The target is the nitrogen fixation protein NifQ from Mesorhizobium.

Target sequence: MFSVKRRRRLTRFDQHALSCILLRALDEIDAGTGTATEATGLSRAELREMLTYGFPHINISAFALARAADPEPNVEEQQLRDLLLAHARPCDPVSASFAKIIAHRAMRTHCLWQDLGLFDRDELSRLLAIHFPTLVSSAENIGLKKSCLSKGLQGPRCFNSRAPGGPTATSPAGKR

Starting binder, a minibinder: MQELLNKIEEALLKAADGEESVASLLRKYFEIQFPQADPKSEAKFLLALNVRLFAVNPDQPAFKSIDDIRRFIEEN

This is the structural model for those sequences.
């Protein structure tokens, strides 16, 4: 699924955003609250391919893919997936992966950018603008957007507006 | 591992204020204590470091491996 061309197109921002998401997945695996596929919304094959091309020196056994089931999106998640895929940059497997991840994690929390492990709402807006450039200009973009994606973009209601991104199970401010 | 990452995060906030270079900070913490860690702990460390480095300086190149970090420390 991912090609050699995909490796040439993985930007530093894309690596950052994927790192944030993968770190959230590893935290959920450690907490026993989900598998790698349940955390990302990607299949085992999709995760393996992304890790091989974007993170080749990370030992894939860290994600315990052999014990993970492939995702089974419900109707709401599938609708958001389809909306994002319809507006994704053509011929860009990275955008397709982000569509599936975003649709999946949008079902789980009130604050999408924080749930993805991003630094702030602006990074989520940037990610959406890069990978789904026709989404904002589309008259059809408001269907599922209001409940899931807009919550992530409207943002100031998120409880943890951290300057540094990334998940922290314990607040570092109190430990040092 | 988590304790090391917490110390690095605090130091990176200081580096963002221009008090210390990224290379000097990594040399301090990486030479003192990098755990002999299983694959998951190493993956979490690498990902967590790169996320924090991007927050400090979006132009900072992402490290692709532990060896990449060692080479960066040696060259700087």
């Amino acid at each position: 699924m991912f090609s050699v061309k995909r490796r040439r197109r993985l930007t530093r921002f894309d690596q950052h955003a994927l790192s944030c998401i993968l770190l959230r997945a590893l935290d959920e695996i450690d907490a026993g609250t989900g598998t790698a596929t349940e955390a990302t919304g990607l299949s085992r094959a999709e995760l393996r391919e992304m890790l091989t091309y974007g993170f080749p020196h990370i030992n894939i056994s860290a994600f315990a893919l052999a014990r993970a089931a492939d995702p089974e999106p419900n109707v709401e998640e599938q609708q958001l997936r389809d909306l994002l895929l319809a507006h994704a940059r053509p011929c860009d497997p990275v955008s397709a992966s982000f569509a599936k991840i975003i649709a999946h994690r949008a079902m789980r929390t009130h604050c999408l950018w924080q749930d993805l492990g991003l630094f702030d709402r602006d990074e989520l807006s940037r990610l959406l603008a890069i990978h789904f450039p026709t989404l904002v200009s589309s008259a059809e973009n408001i269907g599922l957007k209001k409940s899931c994606l807009s919550k992530g973009l409207q943002g100031p209601r998120c409880f943890n507006s951290r300057a540094p991104g990334g998940p922290t199970a314990t607040s570092p401010a109190g430990k040092r | 591992m988590q304790e090391l990452l917490n110390k690095i995060e605090e130091a990176l906030l200081k580096a963002a204020d221009g008090e210390e270079s990224v290379a000097s900070l990594l040399r301090k913490y990486f030479e003192i204590q990098f755990p002999q860690a299983d694959p998951k702990s190493e993956a979490k460390f690498l990902l967590a470091l790169n996320v924090r480095l991007f927050a400090v300086n979006p132009d900072q190149p992402a490290f692709k491996s532990i060896d990449d970090i060692r080479r960066f420390i040696e060259e700087n």

All structures and outcomes here are computed by a model, so they are plausible predictions that no experiment has checked.

Q: Is F54Y in the binder expected to enhance or reduce affinity?

A: Neither is expected. Phe54, on the binder's third helix, rests against the target's Phe13 and His16. Tyrosine keeps these contacts, touches target Arg12 and hydrogen-bonds to target Arg126. The new bond brings no clear gain, perhaps because it competes with water. The starting design remains the baseline.

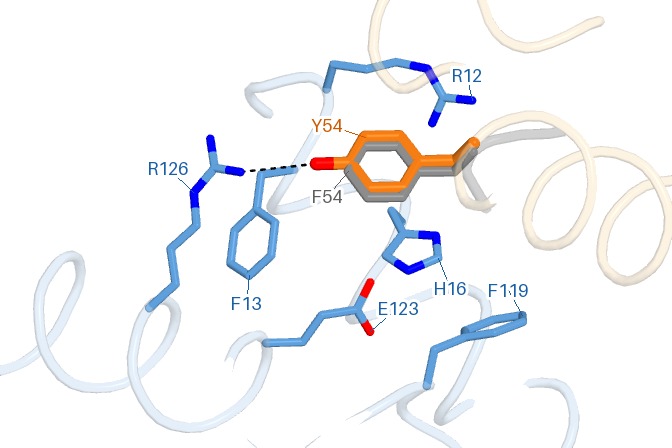
F54Y beside target Arg12, Phe13, His16 and Arg126, with the old side chain gray, the new one orange and target residues blue. These views use one predicted model apiece and draw its polar contacts as dashes; the text follows the consensus of the predictions, so the two can differ.

Q: How does L46V rate: a better, worse or equivalent binder?

A: Better, the model predicts. Leu46, on the third helix, leans on target Ile58, while the shorter valine has no stable partner in this model. The binder shifts, bringing its Pro39, Ala43 and Ala62 against target Ser61, Ile58 and Gln15, respectively, though its Lys40 leaves target Ala62. Removing bulk may let the helix settle more comfortably. L46V joins the baseline.

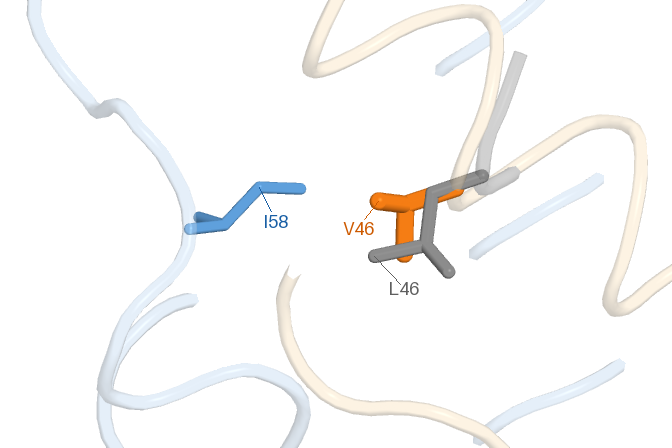
L46V beside target Ile58.

Q: If we make K44R+Q60F, do we lose affinity?

A: No, we are predicted to gain it. Like the lysine before it, binder Arg44 forms salt bridges with target Asp27 and Asp30 and lies against Leu26. It gives up target Leu23 but adds a hydrogen bond to the Leu26 backbone, as suits arginine's broad, donor-rich tip. In the binder's loop, Phe60 keeps the backbone hydrogen bond that Gln60 makes to target Arg12. We cannot divide the credit, and both mutations enter the baseline.

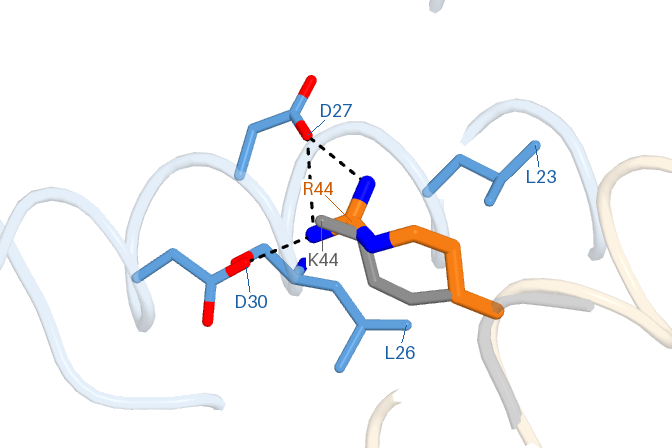
K44R with target Leu23, Leu26, Asp27 and Asp30.

Q: Should V51I+F54Y raise or lower affinity?

A: It is expected to lower it. Binder Val51, on the third helix, nestles among target His16, Ser19, Cys20 and Phe119. The mutant docks differently, with Ile51 toward target Leu22, Leu23, Phe55 and Phe63, and Tyr54 on target Gln15, Phe55, Pro56 and Ile58. Since F54Y was neutral earlier, suspicion falls on the isoleucine, but this pair cannot settle the matter.

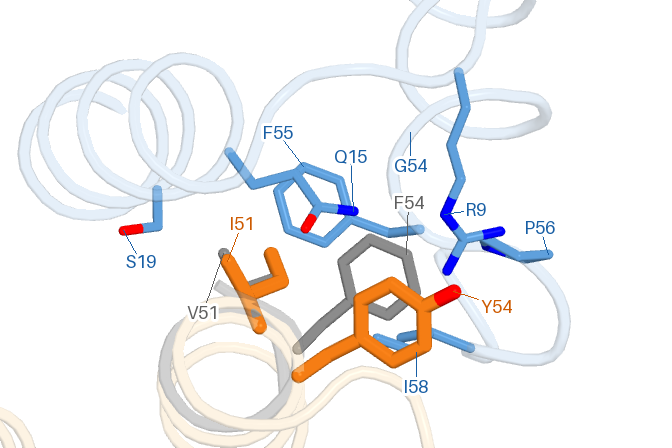
V51I+F54Y near target Gln15, Ser19, Phe55, Pro56 and Ile58, with the old binder laid onto the new pose.

Q: Is V51I alone a better, worse or equivalent binder?

A: It is predicted to be far worse. The binder again takes another pose, and Ile51 trades target His16, Cys20 and Phe119 for Leu23, Phe55 and Ile58, keeping only Ser19. Isoleucine is just one carbon larger than valine, so the original niche probably has little room to spare. Val51 stays.

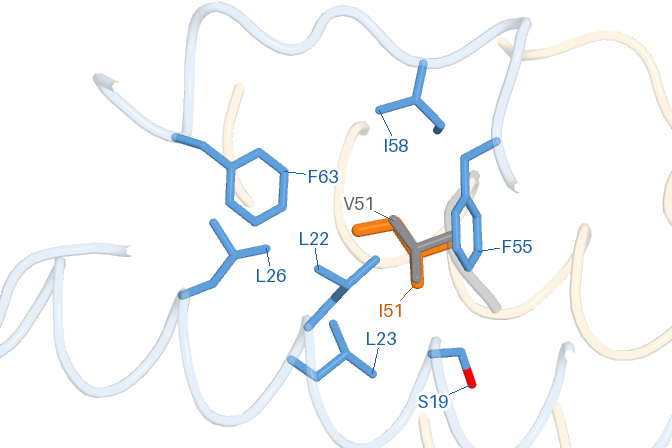
V51I near target Ser19, Leu23, Phe55 and Ile58, with the old binder laid onto the new pose.

Q: Does N6D cost us affinity?

A: No, predicted affinity holds. Position 6 is on the binder's first helix, where neither asparagine nor aspartate has a lasting contact with NifQ. The baseline is unchanged.

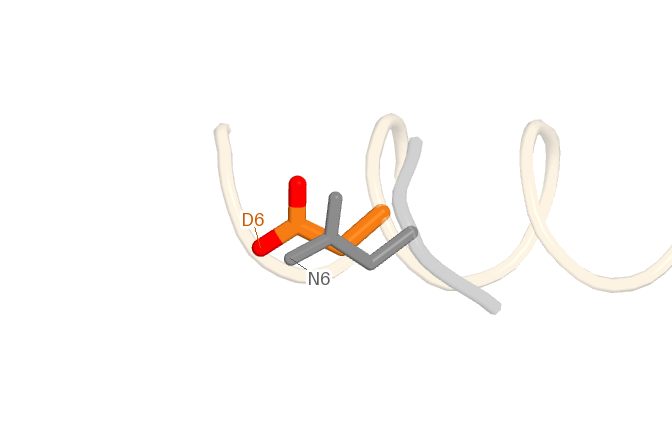
N6D, with no target residue close enough to draw.

Q: Is A62D expected to enhance or reduce affinity?

A: It is expected to reduce it. Ala62, in the binder's loop, sits against target Arg12 and Gln15. Aspartate makes a salt bridge with Arg12, but the pose shifts. Despite some new contacts, binder Glu42 and Asn50 lose their hydrogen bonds to target Asn59 and Arg12, and binder Leu47 leaves target Leu22. The new charge pair apparently fails to repay what it disturbs, so Ala62 stays.

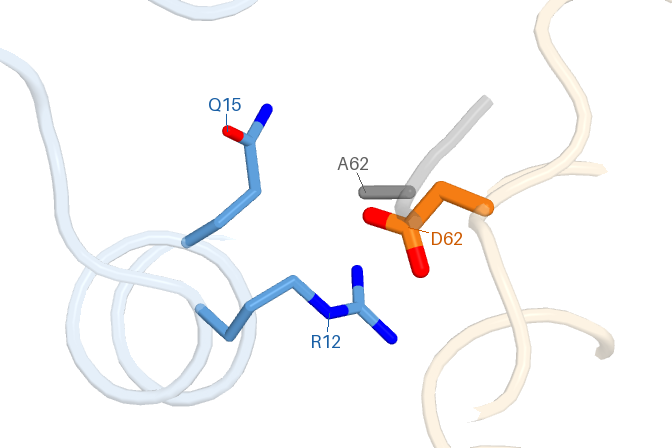
A62D with target Arg12 and Gln15.

Q: How about P39Y+A62D: better, worse or equivalent?

A: Worse, by prediction. At the start of the binder's third helix, Tyr39 keeps proline's contacts with target Asn59 and Ala62 and adds Ser61. Binder Asp62 now only grazes target Arg12 and Gln15, and the hydrogen bonds from binder Glu42 and Asn50 vanish again. Tyrosine does not rescue the aspartate design, and its own effect is unclear. Neither mutation is kept.

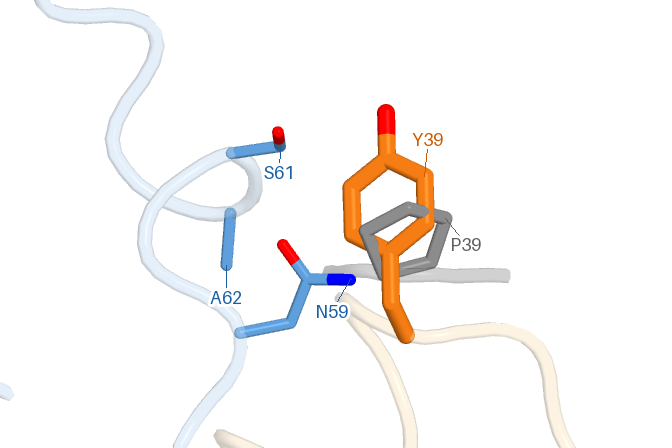
P39Y with target Asn59, Ser61 and Ala62.

Q: If we make N57L, do we lose affinity?

A: No, the model has us gaining it. Neither asparagine nor leucine at this binder loop position holds a contact with the target, so the contacts do not explain the gain. N57L joins the baseline.

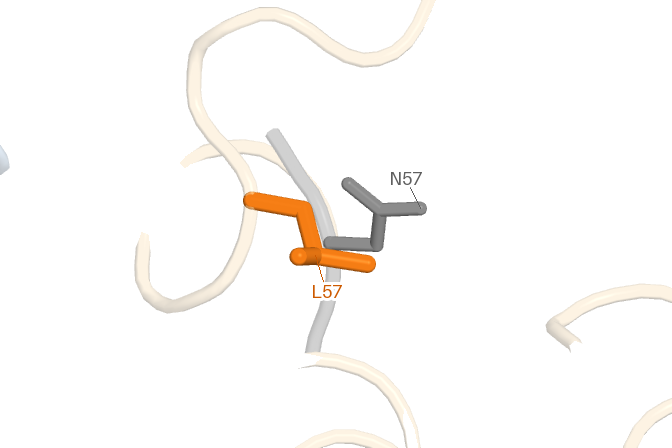
N57L, with no target residue near enough to be shown.

Q: Should L53K+F60Y strengthen or weaken binding?

A: It is expected to weaken it greatly. Leu53, on the binder's third helix, just brushes target Arg12, and lysine loses even that. Tyr60 lacks the backbone hydrogen bond that Phe60 makes to Arg12. Neighboring loop residues pick up contacts, but the hydrogen bonds from binder Glu42 and Asn50 disappear. A positive charge near Arg12 may be unwelcome, or the added hydroxyl may upset the loop. We cannot tell which, and we keep neither.

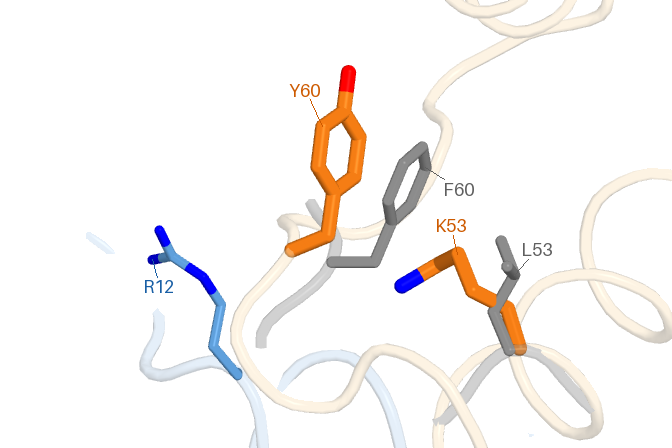
L53K+F60Y near target Arg12.

Q: Does A55L give a better, worse or equivalent binder?

A: The prediction is equivalent. Ala55, late in the binder's third helix, touches target Phe119, and leucine reaches target His16 as well. There seems to be room here but little reward for filling it, so the baseline keeps alanine.

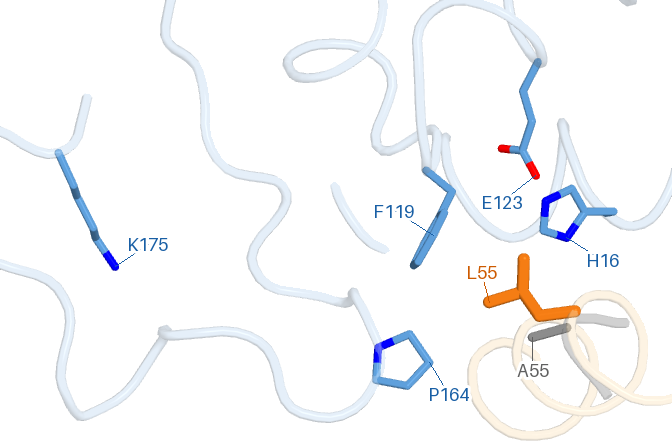
A55L near target His16 and Phe119.

Q: Do we give up affinity with L47V+S65L?

A: Yes, predicted affinity falls sharply. Leu47, midway along the binder's third helix, fills a largely hydrophobic patch formed by target Ser19, Leu22, Leu23, Phe55 and Ile58. Valine no longer reaches Phe55 or Ile58. In the binder's loop, Leu65 loses serine's contact with target His57, and the pose shifts. An underfilled patch is a plausible cause, though either mutation could contribute. Both are dropped.

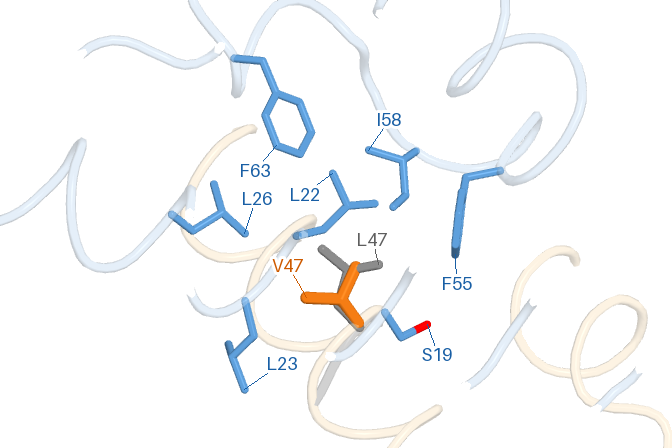
L47V among target Ser19, Leu22, Leu23, Phe55 and Ile58.

Q: Is L47R expected to enhance or reduce affinity?

A: A large reduction is expected. The binder adopts a different pose, with Arg47 out of leucine's patch, touching target Phe119 and hydrogen-bonding to the backbone of target Gly117 and Leu118. Burying a charge among nonpolar side chains is costly, which probably drives the move. Leu47 stays.

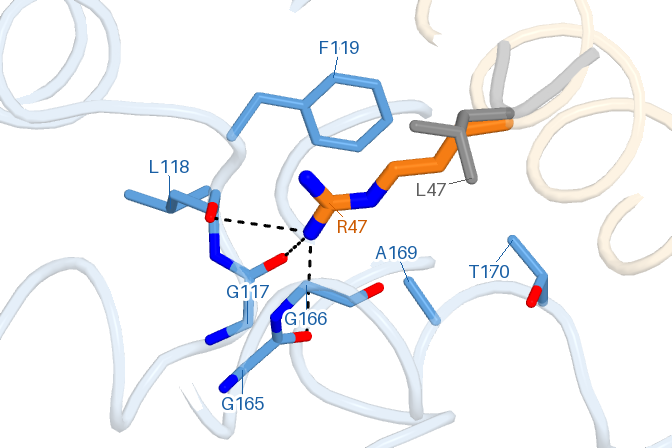
L47R near target Gly117, Leu118 and Phe119, with the old binder laid onto the new pose.

Q: And L47K: better, worse or equivalent?

A: Far worse, the model predicts. It cannot place this binder reliably, so we have no new contacts to interpret. The result fits the idea that leucine's patch is a poor home for a charge, and the baseline stands.

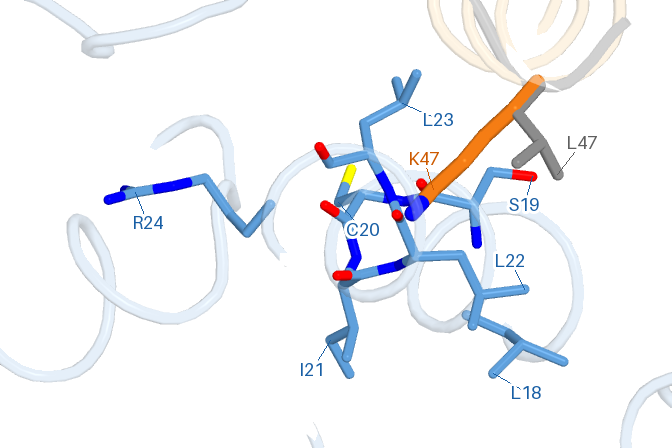
L47K near target Ser19, Leu22 and Leu23, with the variant laid onto the earlier design's pose.

Q: If we make F54S, do we lose affinity?

A: No, affinity is predicted to hold. Binder Phe54 lies against target Arg12, Phe13 and His16. Serine gives up Phe13 but hydrogen-bonds to Arg12 and His16, while binder Val51 slips off His16 and binder Lys64 loses its backbone bond to target Ile58. Polar contacts seem able to stand in for the ring at this partly polar site. With no clear gain, Phe54 stays.

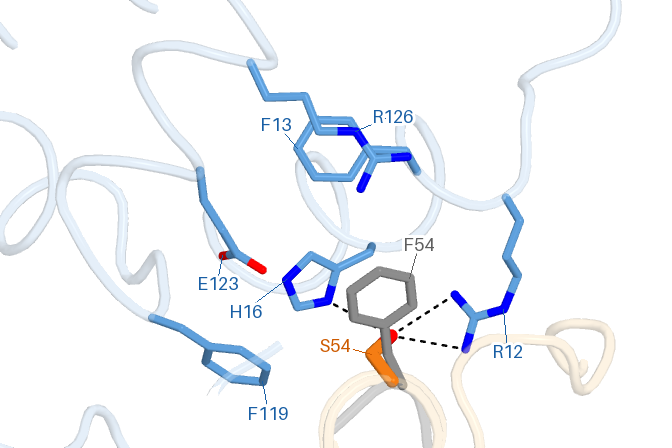
F54S with target Arg12, Phe13 and His16.

Q: Should K40F raise or lower affinity?

A: Neither is expected. Lys40, early in the binder's third helix, forms a salt bridge with target Asp30 and touches target Ala62. Phenylalanine instead rests on target Leu26 and Asp30, and binder Arg44 loses its bonds to Asp30 and the Leu26 backbone. The added packing may offset the lost polar contacts. Lys40 stays.

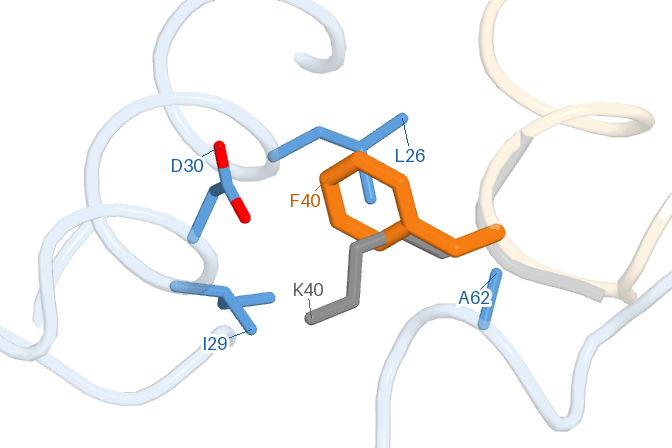
K40F with target Leu26, Asp30 and Ala62.

The best design overall carries K44R+L46V+N57L+Q60F. It is predicted to bind far better than the start, with a confidently modelled interface.

Final sequence: MQELLNKIEEALLKAADGEESVASLLRKYFEIQFPQADPKSEARFVLALNVRLFAVLPDFPAFKSIDDIRRFIEEN

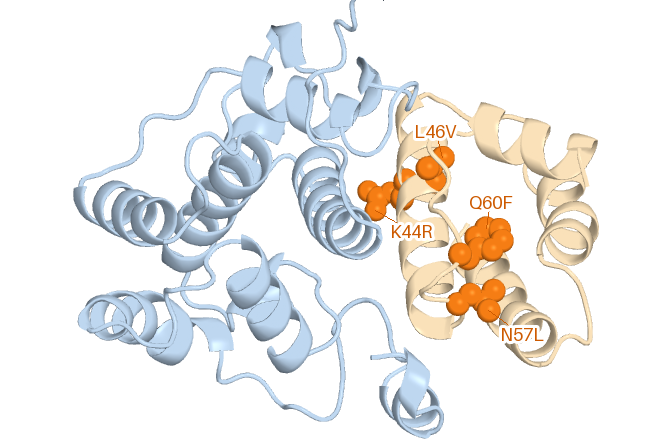
The final complex, with the target pale blue, the binder pale orange and the side chains that differ from the start as orange spheres.

Q: What does NifQ want from a binder?

A: The predictions favor a third helix anchored by two well-fitted hydrophobic side chains: Leu47 against target Leu22, Leu23, Phe55 and Ile58, and Val51 among target His16, Ser19, Cys20 and Phe119. They disfavor a positive charge at 47 and even a little more bulk at 51. At 46 they prefer valine to leucine, and in the final model it does touch target Ile58.

Around this core, the favored design sets Arg44 against target Asp27 and Asp30, and keeps hydrogen bonds from Glu42 to target Asn59 and from Asn50 and Phe60 to target Arg12. Its loop has leucine at 57, for unexplained reasons, and a small, neutral alanine at 62, where aspartate is best avoided. Binder positions 40, 54 and 55 tolerate the replacements tried, but their new contacts bring no predicted gain.